The starting design is an antibody Fv set against a DUF1871 domain-containing protein from Enterobacterales.

Target: MNDAIMREKVRYILLHEWDPIGVSELTEAQDEYDSYVQPMCEIINQGKDATEIYSYLCWIVNDYMCLDIDEETNRIVASKLSMLH

Starting design: VH: EVQLVQSGGGLVKPGGSLRLSCAASGITLSDNYMSWVRQAPGKGLEWVSVINTGGNTAYADSVKGRFTISRDNSKNTLYLQMNSLRAEDTAVYYCARISDETDTSDYFDYWGQGTLVTVSS VL: DIQMTQSPSSLSASVGDRVTITCRASQSILNFLNWYQQKPGKAPKLLIYAASNLQSGVPSRFSGSGSETEFTLTISSLHPDDFATYYCQQSLDLASLTFGQGTKVEIK

Predicted structure:
């Protein structure tokens, strides 16, 4: 997969499928997760599996955002992201 | 010139097993996303499984736990191991490459010739 | 899984007719929608990728449009070679690469 397509899919998945803050429908918040897109693309390009991506998503939500983790959502999102390599 | 040559089909009884093969030339399988897609007689296309360049796999719900996609890089050959076969698995099975030649989408660009699997008492 | 629903399931048309096939996704897939043509006994052939891009070697009478959840394949003037079955397929979710159920285009 080329980098431009991967970046577009990652950005979409983080905003509309992951969305731990719950802002996907807010016009003014469409860039809320943009800072995570490039780091995620780098992790995917390293060949990280779904378990490793899941751990990263959980760290962001709990330790960085200080929010409760939706484990089922994070597992589904991690599985989708791991296939982008 | 890219070619995907399939083999390994046939008649098998319910509960049996079969391994399909897809030998590639003109591409390196480990550098490509590869997929299995099936089509029951008179029916539509159904995606079965995919393996990405990193070896991560995904499966349709209808085959999870029964089918395994894999590849042998030394033979440049893709496999589908099918266990616990059911009558509903009767189909022509295609292997296909998911193209990365454009900046705009992932699509199936090269297909094997198809292999018939018949699951019948 | 993203469900892909095509409409109609089949249609009858004459050479020269304008044919329109629709595909609806159960959630937004942006523009990650491909169209394939399949003739009996053969593997599918890509026609349109990323909703609207014509694959090399495909006649210009084929076109695609749409985004998000609703997509259309149009054949502006049907040729004898165009009697086939057409499938849409989403490529947003690579963990579940789902197809529409197909649309068979038949001679009237």
């Amino acid at each position: 997969m080329n980098d431009a397509i991967m970046r577009e899919k990652v950005r979409y998945i983080l905003l509309h499928e992951w969305d731990p803050i719950g802002v996907s429908e807010l016009t003014e918040a469409q860039d809320e997760y943009d800072s995570y897109v490039q780091p995620m693309c780098e992790i995917i390009n390293q060949g990280k599996d779904a378990t490793e991506i899941y751990s990263y998503l959980c760290w962001i939500v709990n330790d960085y955002m200080c929010l409760d983790i939706d484990e089922e959502t994070n597992r589904i999102v991690a599985s989708k992201l791991s296939m982008l390599h | 010139e890219v070619q995907l040559v399939q083999s390994g089909g046939g008649l098998v009884k319910p509960g049996g097993s079969l391994r399909l093969s897809c030998a590639a030339s003109g591409i390196t399988l480990s550098d490509n996303y590869m997929s299995w897609v099936r089509q029951a007689p008179g029916k539509g296309l159904e995606w079965v499984s995919v393996i990405n360049t990193g070896g991560n796999t995904a499966y349709a719900d209808s085959v999870k736990g029964r089918f395994t996609i894999s590849r042998d890089n030394s033979k440049n050959t893709l496999y589908l191991q099918m266990n616990s076969l059911r009558a509903e698995d009767t189909a022509v099975y295609y292997c296909a490459r998911i193209s990365d030649e454009t900046d705009t989408s992932d699509y199936f660009d090269y297909w094997g010739q198809g292999t018939l699997v018949t699951v019948s008492s | 899984d993203i469900q892909m629903t095509q409409s109609p399931s089949s249609l009858s048309a004459s050479v020269g007719d304008r044919v329109t096939i629709t595909c609806r996704a159960s959630q937004s897939i942006l523009n990650f929608l491909n169209w394939y043509q399949q003739k009996p006994g053969k593997a599918p052939k890509l026609l349109i990728y990323a909703a609207s891009n014509l694959q090399s070697g495909v006649p210009s009478r084929f076109s695609g449009s749409g985004s998000e959840t609703e997509f259309t394949l149009t054949i502006s003037s049907l040729h004898p070679d165009d009697f086939a079955t057409y499938y849409c397929q989403q490529s947003l979710d690579l963990a579940s690469l789902t197809f529409g159920q197909g649309t068979k285009v038949e001679i009237k």

Numbering runs sequentially along each chain. Binder residues are marked heavy or light, and all others belong to the target. Heavy CDR-H1 and CDR-H2 hold the target's tail, S82 to H85, while heavy D106 in CDR-H3 forms a salt bridge with K9. The light chain lies along the helix bearing I5, K9 and Y12, and also reaches K80 and M83. Every structure and binding outcome here comes from computer modelling, with nothing measured.

## Mutant 1

Q: What does light S28V do?

A: The prediction is about level with the start. This CDR-L1 residue hydrogen-bonds to Y12 through its backbone, which valine can do equally well. Added packing against Y12 brings no clear benefit, so serine stays.

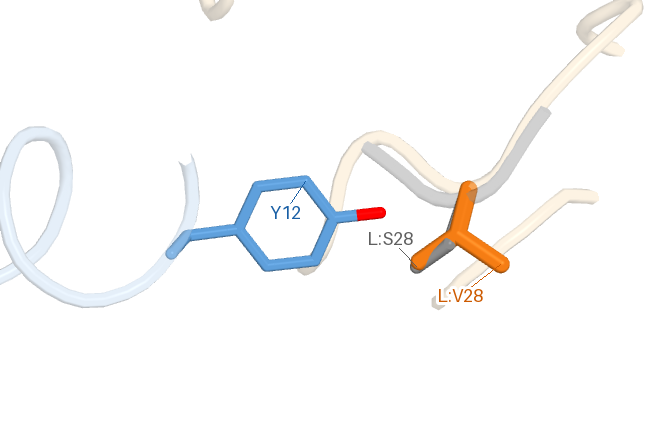
Light S28V beside Y12, with the old side chain gray, the new one orange and target residues blue. In every panel, a dashed line is a polar contact in that particular model; the text follows the consensus of the predictions, so the two can differ.

## Mutant 2

Q: How does light L30W fare?

A: It comes out behind in the prediction. Tryptophan covers E8 and Y12 as leucine does, but light F32 loses I5 and heavy D103 stops packing on N2. The large ring may displace its neighbours.

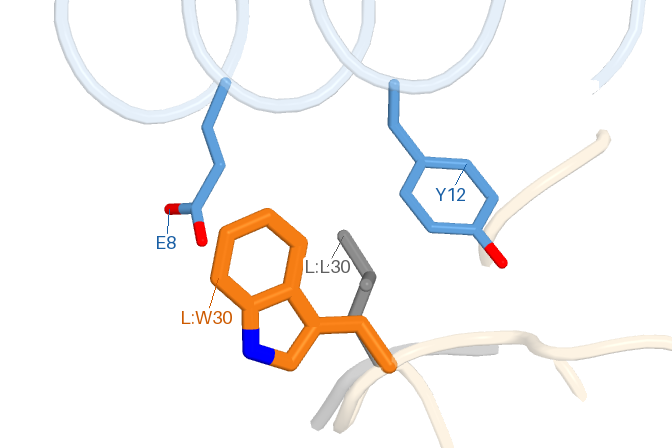
Light L30W with E8 and Y12.

## Mutant 3

Q: What about light L92V?

A: It ties, roughly, in the prediction and is not kept. Both side chains rest on Y12, suggesting that this CDR-L3 position does not need leucine's extra length.

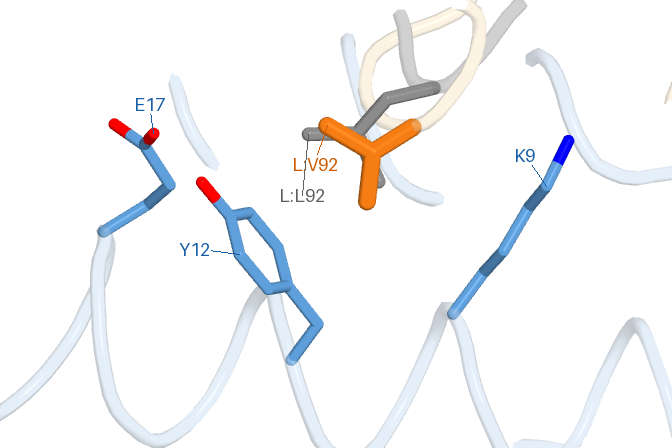
Light L92V with K9, Y12 and E17.

## Mutant 4

Q: What follows from heavy G54H + D100I?

A: The pair comes out ahead in the prediction and becomes the working design. Originally, heavy G54 only grazes H85 and heavy D100 only grazes M1. Now the histidine packs against G47 and the isoleucine against H85, which heavy D106 also engages. Filling space around the tail probably helps, though neither substitution is tested alone.

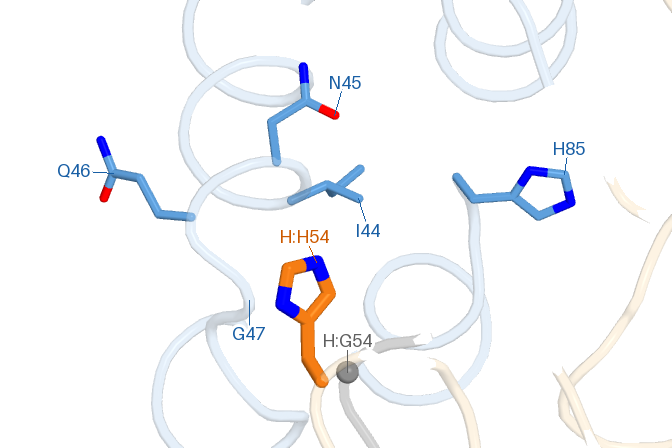
Heavy G54H with I44, N45, Q46, G47 and H85.

## Mutant 5

Q: How does heavy Y33L + light L94F compare?

A: It falls far behind in the prediction, with no reliable pose to inspect. In the working design, heavy Y33 hydrogen-bonds to the backbone of M83 and L84, and light L94 touches M83. Leucine lacks tyrosine's hydroxyl and phenylalanine may crowd the site, so either could be responsible.

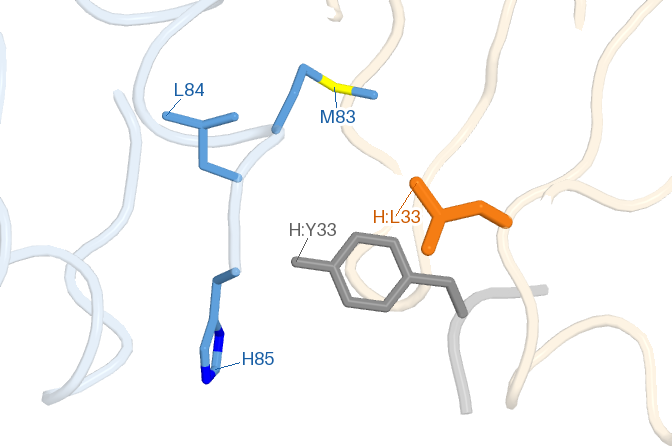
Heavy Y33L with M83, L84 and H85.

## Mutant 6

Q: Where does heavy Y33R + D103K land?

A: Far behind the working design in the prediction. Arginine still packs on H85 but gives up tyrosine's bonds to the tail backbone and its contact with M83. Heavy 103 hardly reaches N2 and I5 in either form, making tyrosine's loss the likelier cause, although the charge reversal may contribute.

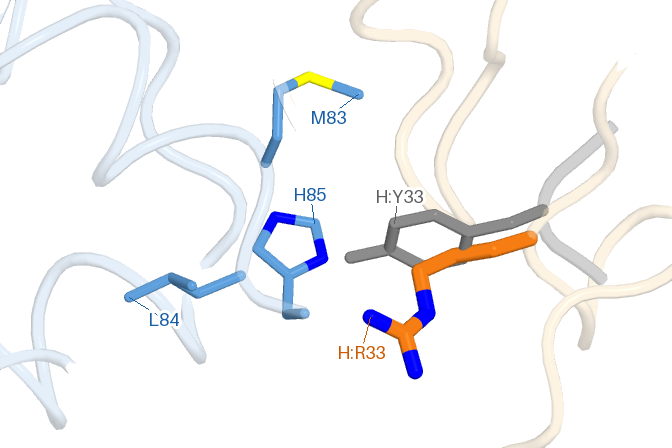
Heavy Y33R with M83, L84 and H85.

## Mutant 7

Q: What happens with heavy Y33D + light S91K?

A: The prediction puts it far behind. Aspartate hydrogen-bonds to H85 but no longer holds M83 or L84. Light 91 loses its backbone bond to K9 and brings a positive charge near that lysine. Every heavy Y33 replacement fares badly, though always alongside another substitution.

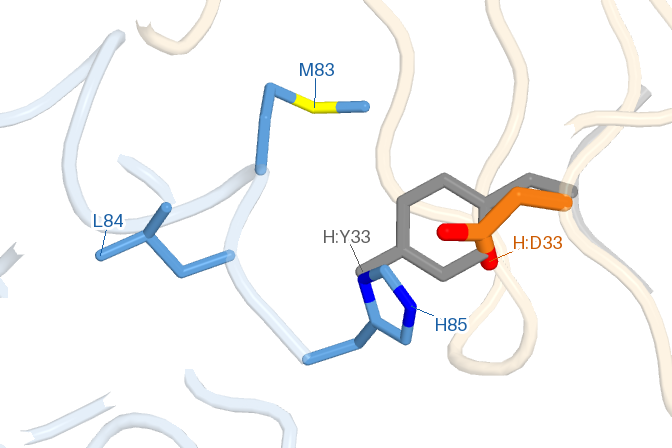
Heavy Y33D with M83, L84 and H85.

## Mutant 8

Q: What does heavy D106E change?

A: It moves ahead in the prediction and is carried forward. Glutamate keeps aspartate's salt bridge to K9 and its hydrogen bond and packing with H85, while light L94 regains L84. The extra methylene may let the acid serve both partners with less strain.

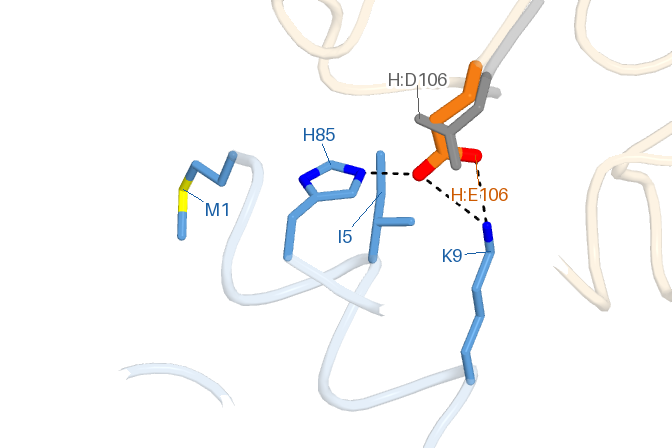
Heavy D106E with M1, I5, K9 and H85.

## Mutant 9

Q: What comes of heavy N52Y + E106W?

A: It trails far behind in the prediction, and its placement is uncertain. Heavy N52 normally bonds to the S82 backbone and touches M83, while heavy E106 links K9 and H85. Large rings may fit neither spot, and tryptophan cannot form the salt bridge.

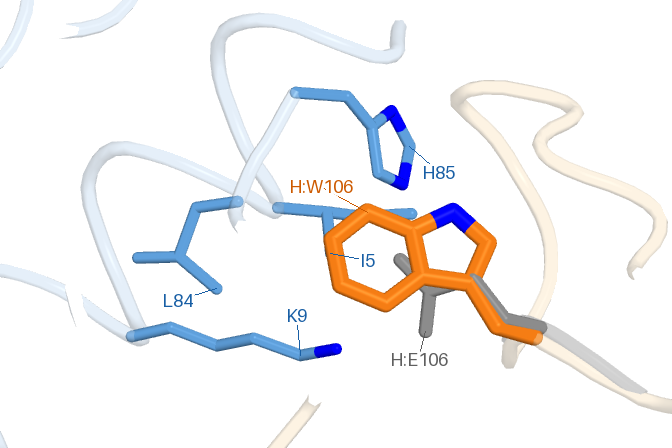
Heavy E106W laid onto the earlier design's pose, with I5, K9, L84 and H85.

## Mutant 10

Q: How does heavy N56R + E106Q do?

A: This mutant ends far behind in the prediction. Arginine trades asparagine's bond to the S82 backbone for bonds to G47 and H85, and heavy N52 also loses S82. Glutamine still hydrogen-bonds to K9 but has no charge and lets go of H85. Both the shifted grip and the missing salt bridge plausibly matter.

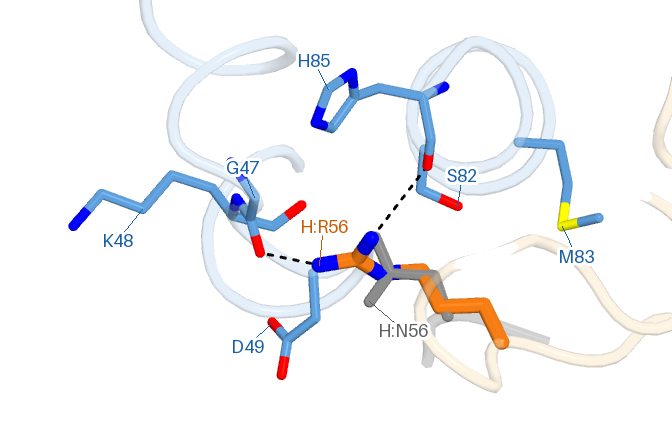
Heavy N56R with G47, K48, D49, S82, M83 and H85.

## Mutant 11

Q: What is the effect of light F32N?

A: It drops behind in the prediction. Phenylalanine lies across I5, E8 and K9, whereas the small, polar asparagine finds no lasting contact. Light L30 also comes off E8 and Y12, so the ring seems to seat CDR-L1 on the helix.

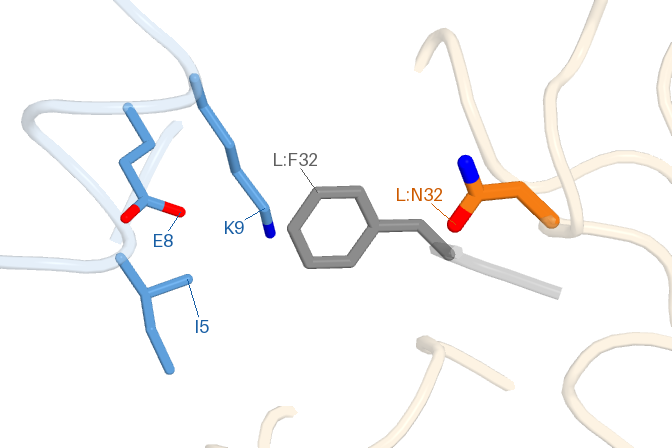
Light F32N with I5, E8 and K9.

## Mutant 12

Q: And heavy V50A + E101G?

A: The prediction places the pair behind. Alanine scarcely reaches M83, which valine packs against, and heavy N52 loses M83 too. Heavy 101 has little target contact either way. A looser seat for the methionine is a likely cost, though glycine could also make CDR-H3 floppier.

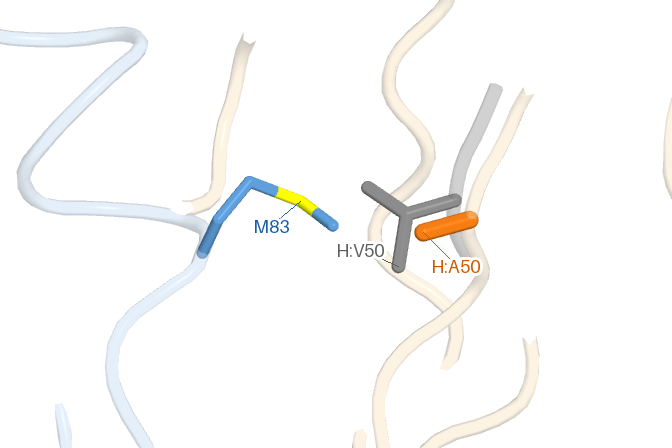
Heavy V50A with M83.

## Mutant 13

Q: How does heavy I100N + E106D turn out?

A: It comes out behind in the prediction. Both positions keep their contacts, but light L94 slips off L84. Returning to aspartate undoes the gain of mutant 8, which may be explanation enough and leaves asparagine's share unclear.

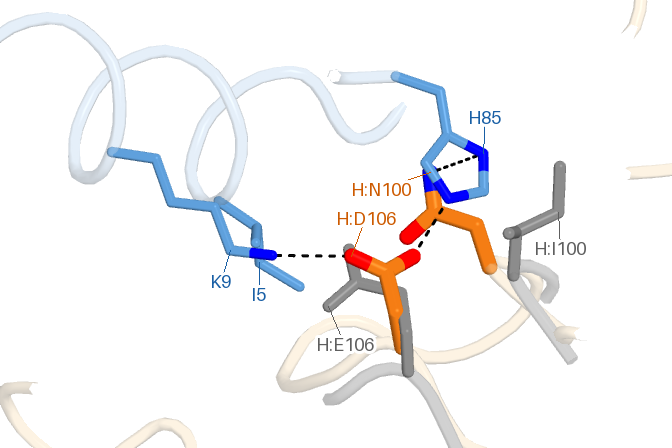
Heavy E106D and I100N with I5, K9 and H85.

## Mutant 14

Q: What does heavy A58M + light L94F bring?

A: It finishes far behind in the prediction. Methionine extends alanine's contact with M83 to S79 and K80, but phenylalanine keeps only L84 and loses M83. Heavy Y33 and N52 also shed tail contacts, suggesting that extra bulk around M83 pushes the tail out of place.

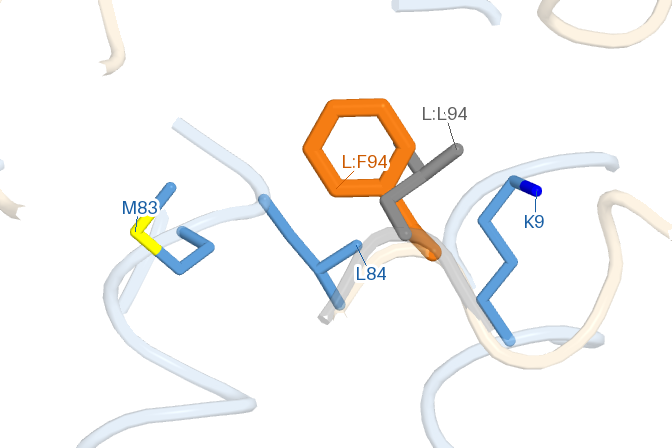
Light L94F with K9, M83 and L84, the old binder laid onto the new pose.

## Mutant 15

Q: Where does heavy T102D + light L92E stand?

A: It pulls ahead in the prediction and becomes the working design. Light 92 exchanges packing on K9 and Y12 for a salt bridge with K80, despite the like-charged E17 nearby. Heavy 102 remains peripheral, but heavy D103 now packs on I5 and bonds to K9 through its backbone. Either the new charge pair or a resettled CDR-H3 could explain the gain.

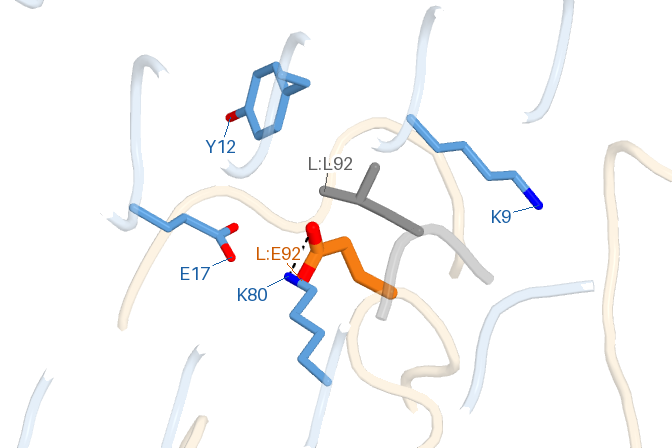
Light L92E with K9, Y12, E17 and K80.

## Mutant 16

Q: What does light A95V do?

A: It lands far behind in the prediction. Alanine touches S79, and valine adds K80 and M83, yet heavy D103 loses its bond to K9 and heavy E106 its bond to H85. The branched side chain may act as a wedge, disturbing CDR-H3 across the interface.

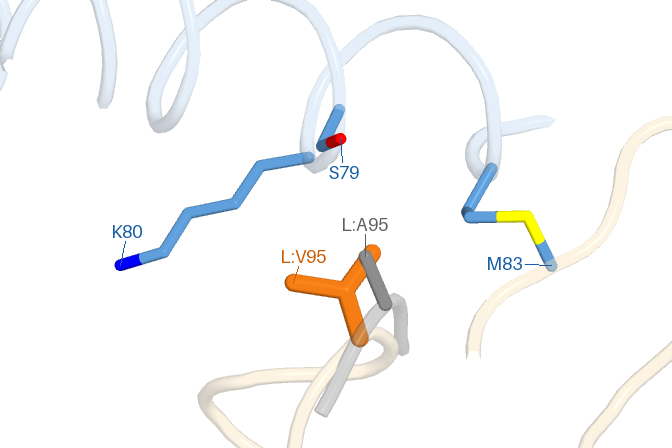
Light A95V with S79, K80 and M83.

## Mutant 17

Q: How does heavy I100S + light A95T fare?

A: The prediction leaves it far behind. Serine gives up isoleucine's packing on H85, while threonine reaches beyond S79 to M83. The same CDR-H3 bonds vanish as with valine, so branching at light 95 is again suspect, though serine may add to the loss.

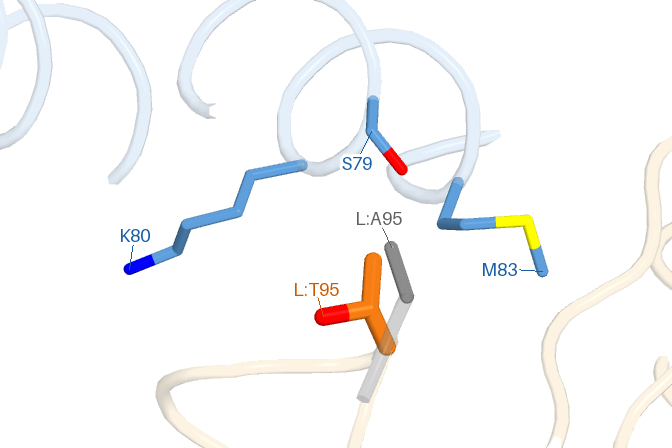
Light A95T with S79, K80 and M83.

## The final design

The best design is mutant 15, far ahead of the start in the prediction and with a confidently modelled interface. It carries heavy G54H + D100I + T102D + D106E and light L92E.

Final design: VH: EVQLVQSGGGLVKPGGSLRLSCAASGITLSDNYMSWVRQAPGKGLEWVSVINTHGNTAYADSVKGRFTISRDNSKNTLYLQMNSLRAEDTAVYYCARISIEDDTSEYFDYWGQGTLVTVSS VL: DIQMTQSPSSLSASVGDRVTITCRASQSILNFLNWYQQKPGKAPKLLIYAASNLQSGVPSRFSGSGSETEFTLTISSLHPDDFATYYCQQSEDLASLTFGQGTKVEIK

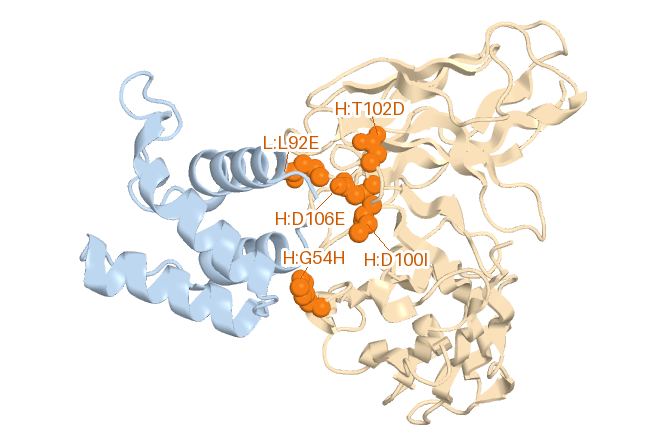
The whole final complex, with the target pale blue, the binder pale orange and side chains that differ from the start as orange spheres.

## What the target wants

At the tail, the predictions favor heavy Y33, N52 and N56 for hydrogen bonds to the target's backbone, and medium-sized hydrophobic residues at heavy V50 and light L94 against M83. Heavy H54 and I100, supported as a pair, cover G47 and H85. Heavy 106 does best as glutamate, spanning K9 and H85.

Along the helix, they favor the ring of light F32 and the modest size of light L30. Light 28 and 92 tolerate change, and an acid at light 92 can reach K80, though its gain comes together with heavy D102.

The predictions argue against replacing heavy Y33, removing the charge at heavy 106, branching at light A95 and adding bulk around M83. Extra contacts there tend to come at the expense of the hold on the tail.